The binder covered a largely helical surface of a lysozyme from Rhodocyclales, where a strip of nonpolar side chains was bordered by acidic and basic residues.

Target sequence: MPRRQTSPAGLALIESSESFKPTRYYCPANKLTIGFGHVIRAGESIPERITIEQARALMRDDLAPVEIYLSAVFPDLPQCQFDALASFAFNVGIGAFEKSTLFSRLKAGDTMGAAGQFARWVKANGKTLPGLVKRRAAERALFLSQEK

Starting sequence of the 79-residue minibinder: QSLDEIFGGEPGFWKRLAKDIQEIIRLVKEGKIKTKKDFYEYAKKKFKSYKPPDQELFDKTIGKLIADFLIDRGLITEE

All structures and effects described here came from computational prediction, and none was confirmed by experiment.

In the starting model, the binder's second helix laid Trp14 against target Tyr69, Ala72, Val73 and Glu98, Ile21 against Pro65 and Ile68, and Ile25 and Lys29 against Asp61. Its fourth helix placed Phe69 on target Ala64, Glu67 and Ile68, while Asp68 and Asp72 paired with target Arg3. Binder Asp4 formed a salt bridge with target Lys107. Each candidate was made from, and compared with, the running best, initially this design.

The first candidate carried p.Ile21Phe, and the predicted result was much weaker binding. Phenylalanine kept the isoleucine's contacts with target Pro65 and Ile68 and also reached Ala64. However, binder Phe69 lost target Ile68, and binder Arg73 exchanged its contacts with Gln5 and the Arg60 backbone for a salt bridge to Asp61. The ring may have crowded a space already well filled, disturbing the fourth helix.

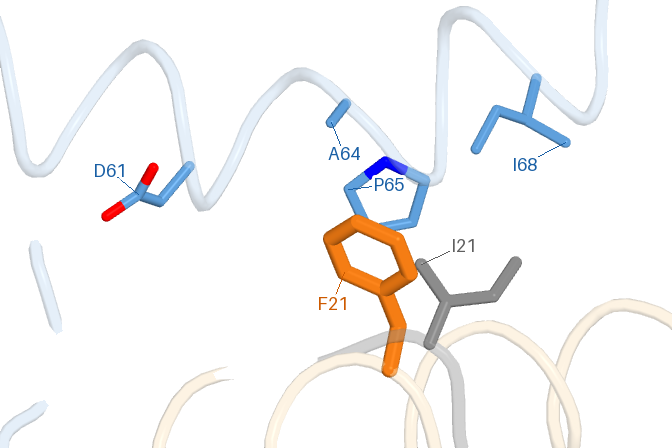
Binder p.Ile21Phe near target Asp61, Ala64, Pro65 and Ile68, with the old side chain in gray, the new one in orange and target residues in blue. These views use one predicted model apiece and draw its polar contacts as dashes; the discussion ignores those that don't recur across predictions.

Once p.Pro11Glu was made, the modelled interaction stayed about as strong as in the running best. Neither residue at this loop position made a lasting contact with the target, so the new charge had no evident partner. Binder Arg73 lost its hydrogen bond to the target's Arg60 backbone without apparent cost. The substitution was not kept.

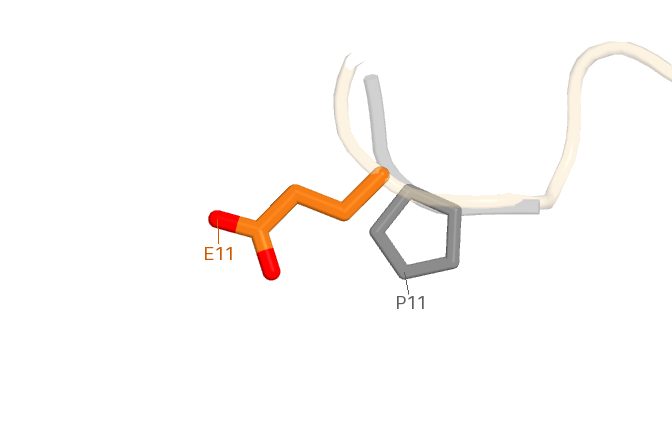
Binder p.Pro11Glu, with no target residue near enough to be shown.

What p.Trp14Lys produced was far weaker predicted binding. Lysine formed a salt bridge with target Glu98 but gave up Tyr69, Ala72 and Val73. A thin, charged chain probably could not replace the broad indole ring on this nonpolar patch, and new packing by binder Leu65 and Ile66 did not make up the difference.

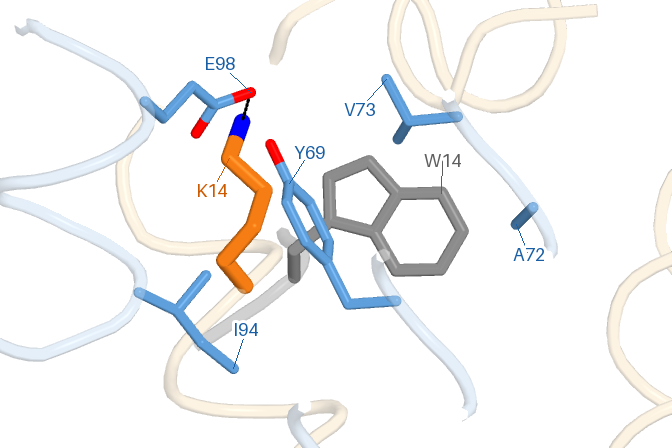
Binder p.Trp14Lys beside target Tyr69, Ala72, Val73, Ile94 and Glu98.

The next candidate combined p.Lys15Val and p.Lys29His, and the prediction was enhanced binding. In the second helix, Lys15 had only grazed target Ile94, whereas valine packed against it, a natural pairing of branched hydrocarbons. His29 replaced the lysine's salt bridge to target Asp61 with a hydrogen bond and packing. Either change could have supplied the gain, and both were carried into the new running best.

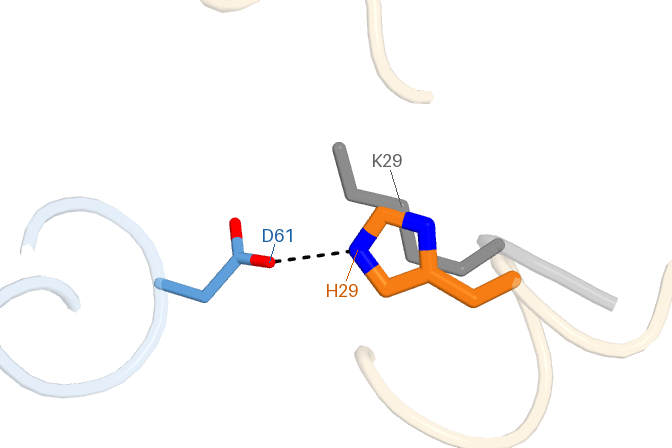
Binder p.Lys29His beside target Asp61.

With p.Leu3Gln and p.Phe69Asn in place, the computed interaction was essentially preserved. Binder residue 3 moved from target Met1 and Ala72 to Val73. Asn69 no longer packed on Ala64, but retained Ile68 and formed a hydrogen bond to Glu67. Binder Asp4 lost target Val73 and Lys107, while Ala18, Leu65 and Ile66 gained packing along the nonpolar strip. Gains and losses may have cancelled, and neither substitution was retained.

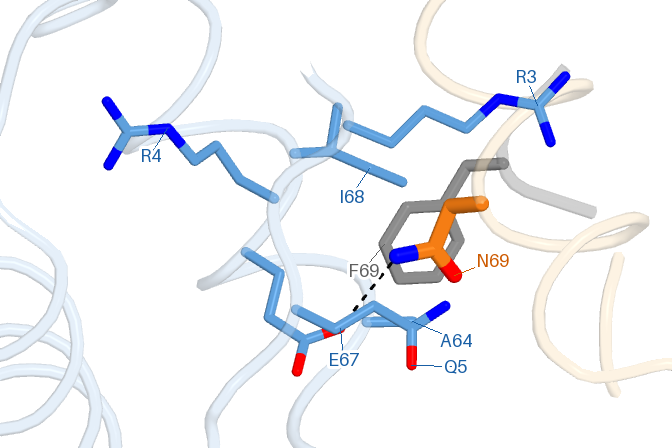
Binder p.Phe69Asn with target Arg3, Ala64, Glu67 and Ile68.

The substitution p.Trp14Val gave much weaker modelled binding. Valine touched target Tyr69, Ile94 and Glu98 but not Ala72 or Val73, and the binder shifted on the surface, with Val15 leaving target Ile94 and Asp4 leaving Val73. Nonpolar character alone thus seemed insufficient at position 14, where the size of the tryptophan probably helped to set the pose.

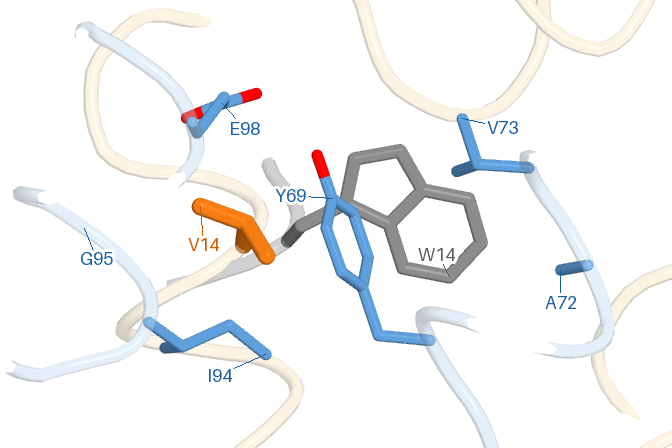
Binder p.Trp14Val among target Tyr69, Ala72, Val73, Ile94 and Glu98.

For p.Asp72Glu, the predicted effect on binding was negligible. The longer acid in the fourth helix kept the salt bridge to target Arg3, ceased to pack against that residue, and formed a hydrogen bond to Gln5. Either acid appeared able to meet the flexible arginine, and the aspartate stayed.

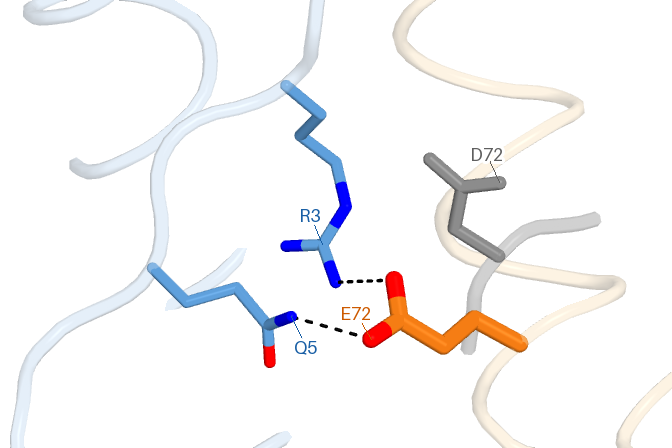
Binder p.Asp72Glu with target Arg3 and Gln5.

Once p.Leu3Phe and p.Ile25Phe were introduced, the predicted interaction was undermined. Phe3 kept target Ala72 but not Met1, and Phe25 extended from Asp61 to Ala64. Elsewhere, binder Val15 lost target Ile94, Trp14 lost Glu98, and Asp72 lost its salt bridge to Arg3. The added bulk may have unsettled the fit, although the cost could not be assigned to either ring.

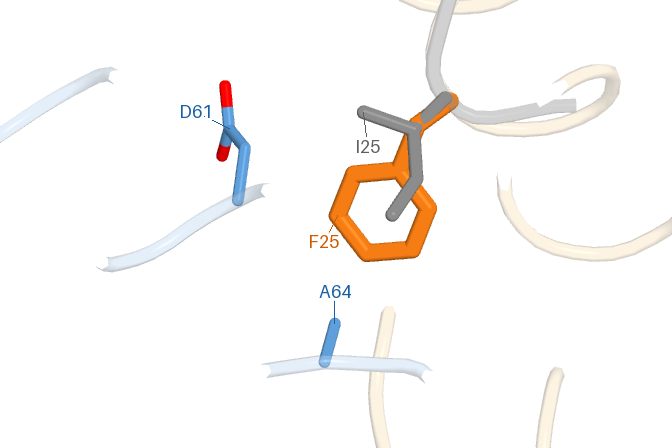
Binder p.Ile25Phe against target Asp61 and Ala64.

What p.Asp68Asn and p.Leu75Phe together produced was largely unaltered binding in the model. Asn68 still lay against target Arg3 but, being neutral, could not form the salt bridge. Phe75, in a loop after the fourth helix, only brushed target Asp61, as the leucine had. The charge at binder position 68 therefore looked dispensable, perhaps because Asp72 remained available to the same arginine. The running best was unchanged.

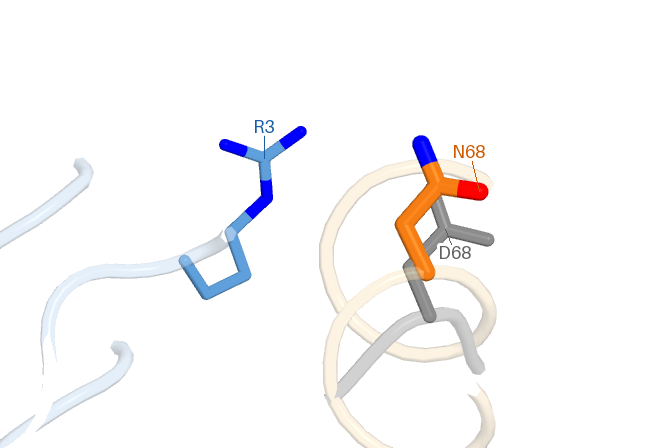
Binder p.Asp68Asn beside target Arg3.

A candidate bearing p.Trp14Tyr and p.Glu30Asp was predicted to bind less well. Tyrosine kept target Tyr69 and Val73 but lost Ala72 and Glu98, and binder Val15 came away from Ile94. Asp30 gave up only a marginal contact with target Gly43, which made position 14 the likelier cause. The decline was milder than with lysine or valine, consistent with a smaller aromatic ring doing part of the tryptophan's work.

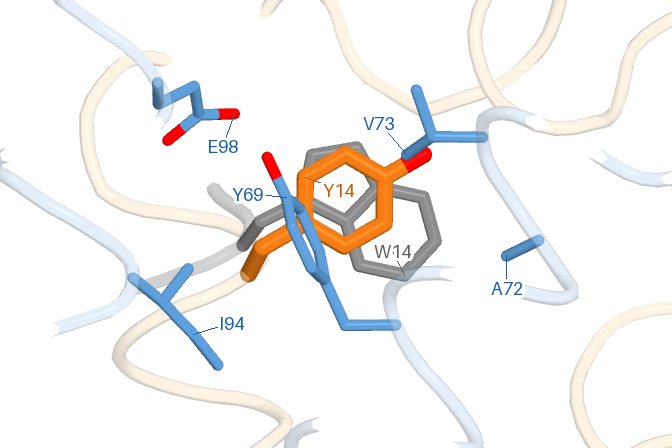
Binder p.Trp14Tyr with target Tyr69, Ala72, Val73, Ile94 and Glu98.

After p.Ile25His, the computed interaction was greatly weakened. Like phenylalanine, histidine touched target Ala64 as well as Asp61, and the only contact lost was between binder Trp14 and target Glu98. These changes did not explain so large a fall. One possibility was that a flat, polar ring fitted between the two proteins less well than the compact isoleucine.

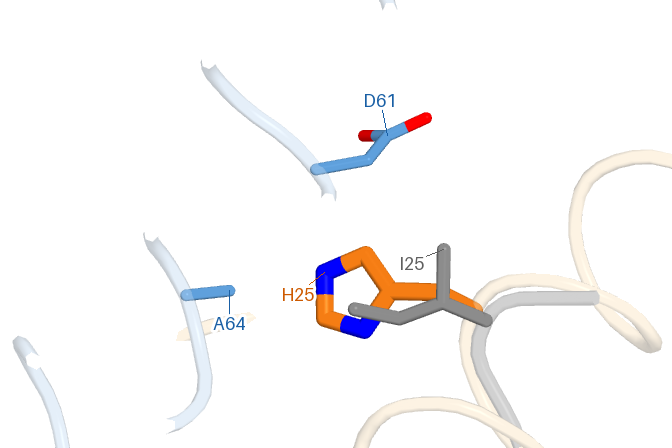
Binder p.Ile25His against target Asp61 and Ala64.

The pairing of p.Trp14Lys with p.Ile25Arg yielded far weaker predicted binding. The complex could not be modelled reliably, so no new contacts could be assigned. Both substitutions put a long cation in place of a hydrophobic residue, one over the target's Tyr69 patch and the other at Asp61. Since the lysine had been very costly alone, the arginine's share remained unknown.

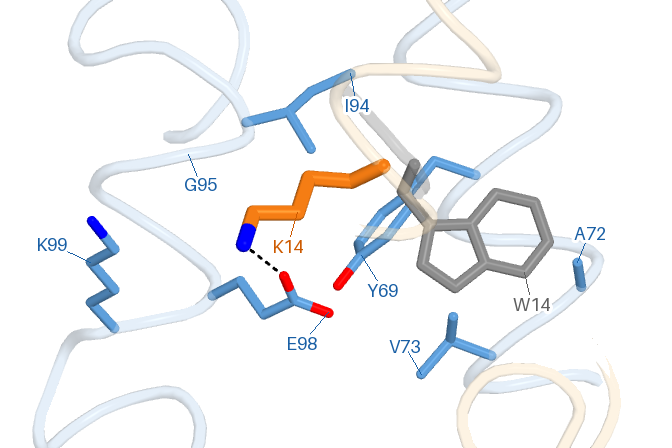
Binder p.Trp14Lys near target Tyr69, Ala72, Val73 and Glu98.

For p.Asp72Pro with p.Arg73Asn, the prediction was sharply reduced binding. In the running best, binder Asp72 had paired with target Arg3, and Arg73 had lain against Arg60 despite their like charges. The candidate had no dependable placement on the target. Proline lacks the amide hydrogen used in helical bonding and may have distorted the fourth helix, but its effect was not separable from the loss of the two charged side chains.

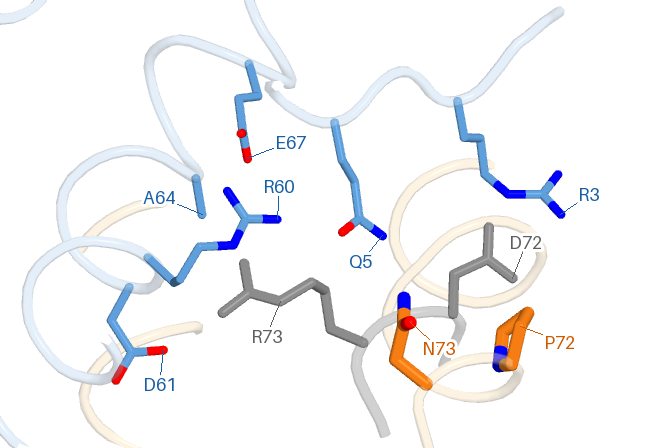
Binder p.Asp72Pro and p.Arg73Asn, overlaid on the earlier design's pose, near target Arg3, Gln5, Arg60 and Glu67.

Once p.Phe69His was made, the modelled interaction was strengthened. Histidine kept the phenylalanine's packing on target Ala64, Glu67 and Ile68 and added a hydrogen bond to Glu67. Binder Leu65 also gained target Ala72, while Trp14 lost Glu98. A polar ring plausibly suited this boundary between nonpolar and acidic surface. Asparagine had made a similar hydrogen bond with less packing and, alongside p.Leu3Gln, no net gain. This candidate became the running best.

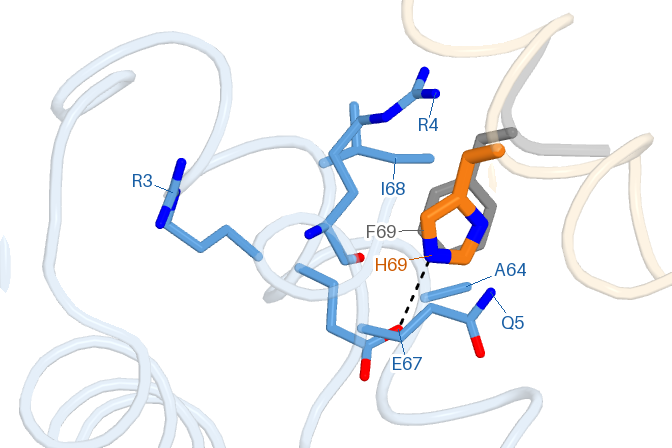
Binder p.Phe69His with target Arg3, Ala64, Glu67 and Ile68.

What p.Ile25Lys and p.Leu75Ala produced was a steep fall in predicted binding. Lys25 lay against target Asp61 and formed a hydrogen bond to its backbone, but no salt bridge. Ala75 lost the leucine's faint contact with that residue. Binder His29 and His69 lost their hydrogen bonds to target Asp61 and Glu67, and His69 also left Ile68. The earlier histidine result made position 25 the stronger suspect, although shortening Leu75 could have contributed.

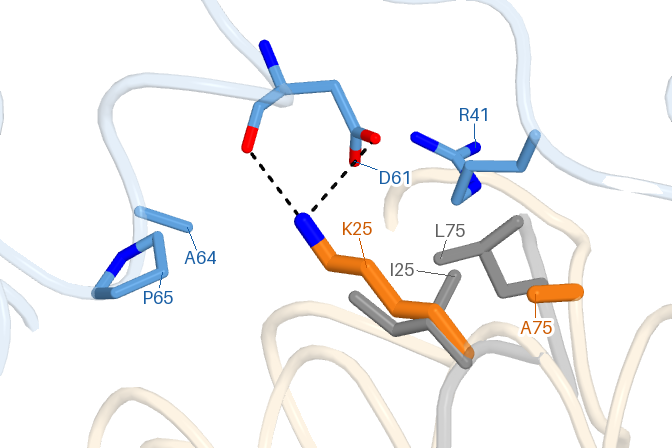
Binder p.Ile25Lys and p.Leu75Ala, with the old binder overlaid on the new pose, near target Arg41, Asp61, Ala64 and Pro65.

A candidate with p.Ala18Pro and p.Asp68Ser was computed to bind much more weakly. No trustworthy arrangement of the complex emerged. Binder Ala18 had lightly touched target Pro65 and Ile94, while Asp68 had no persistent contact in the running best. The proline was the more probable cause, since it fell in the second helix between Trp14 and Ile21, where a kink could displace both.

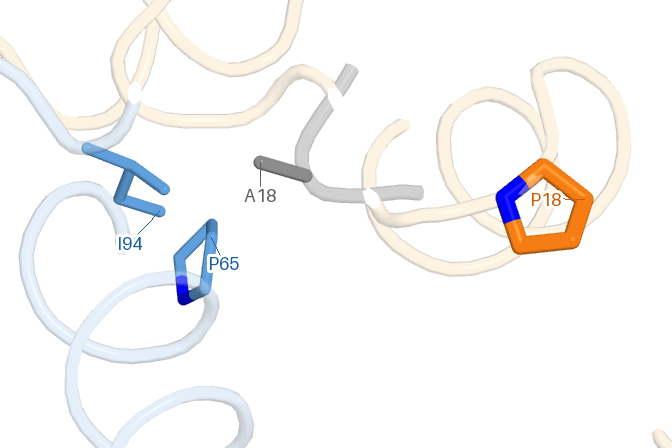
Binder p.Ala18Pro, overlaid on the earlier design's pose, near target Pro65 and Ile94.

With p.Lys19Asn and p.Glu23Leu made, the predicted interaction remained close to that of the running best. In the second helix, Lys19 had skimmed target Arg41 and Glu23 had formed a salt bridge with it, whereas neither replacement held any contact. Such a peripheral ion pair probably contributed little, as is common where water competes for the charges. The hydrogen bond from binder His69 to target Glu67 also lapsed. Neither substitution was adopted.

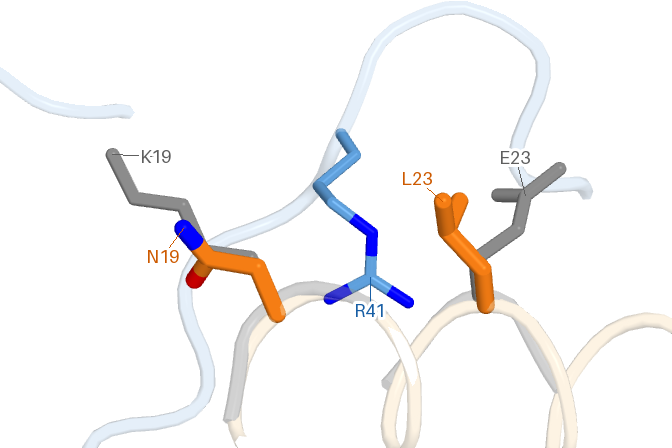
Binder p.Lys19Asn and p.Glu23Leu near target Arg41.

The combination of p.Ser2Asp and p.Pro52Leu produced tighter predicted binding. Near the binder's amino terminus, Asp2 turned the serine's hydrogen bond with target Lys107 into a salt bridge, joining Asp4 on that lysine. Loop position 52 had no stable target contact before or after. The added charge was the more direct explanation, but an indirect effect of the leucine was not excluded. The hydrogen bond between binder His69 and target Glu67 was again absent, suggesting that it was not essential. Both substitutions were kept.

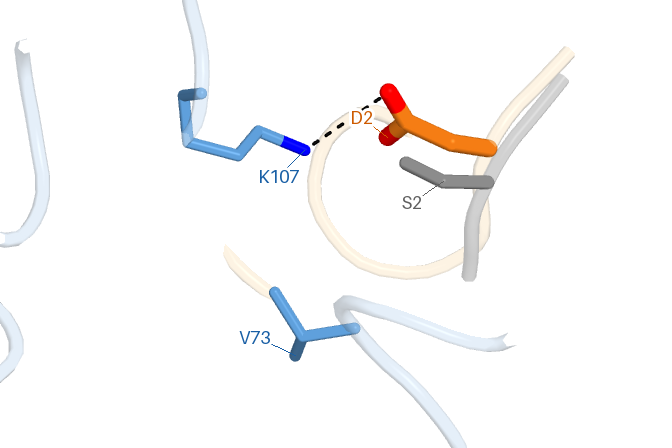
Binder p.Ser2Asp with target Val73 and Lys107.

This candidate was the best overall, carrying p.Ser2Asp, p.Lys15Val, p.Lys29His, p.Pro52Leu and p.Phe69His. Its interface was modelled with confidence, and its predicted binding was far stronger than that of the starting design.

Final sequence: QDLDEIFGGEPGFWVRLAKDIQEIIRLVHEGKIKTKKDFYEYAKKKFKSYKLPDQELFDKTIGKLIADHLIDRGLITEE

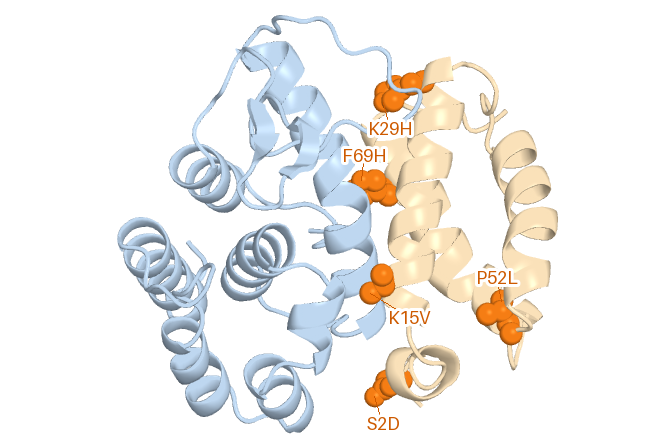
The whole final complex, with the target in pale blue, the binder in pale orange and the side chains that differ from the start as orange spheres.

Taken together, the predictions favored a binder that covered the target's nonpolar strip with closely fitted side chains. That meant tryptophan at binder position 14 over target Tyr69, Ala72 and Val73, isoleucine at 21 on Pro65 and Ile68, and isoleucine at 25 against Asp61. At the margins they favored histidine at 69, where target Ala64 and Ile68 met Glu67. With less certainty, because each arrived in a pair, they also favored valine at 15 on Ile94, histidine at 29 on Asp61, and an acid at 2 facing Lys107. Salt bridges to target Arg3 and Arg41 appeared to matter less. The changes to avoid, according to the predictions, were smaller or charged residues at binder position 14, rings or long cations at 25, extra bulk at 21, and probably proline within the contacting helices.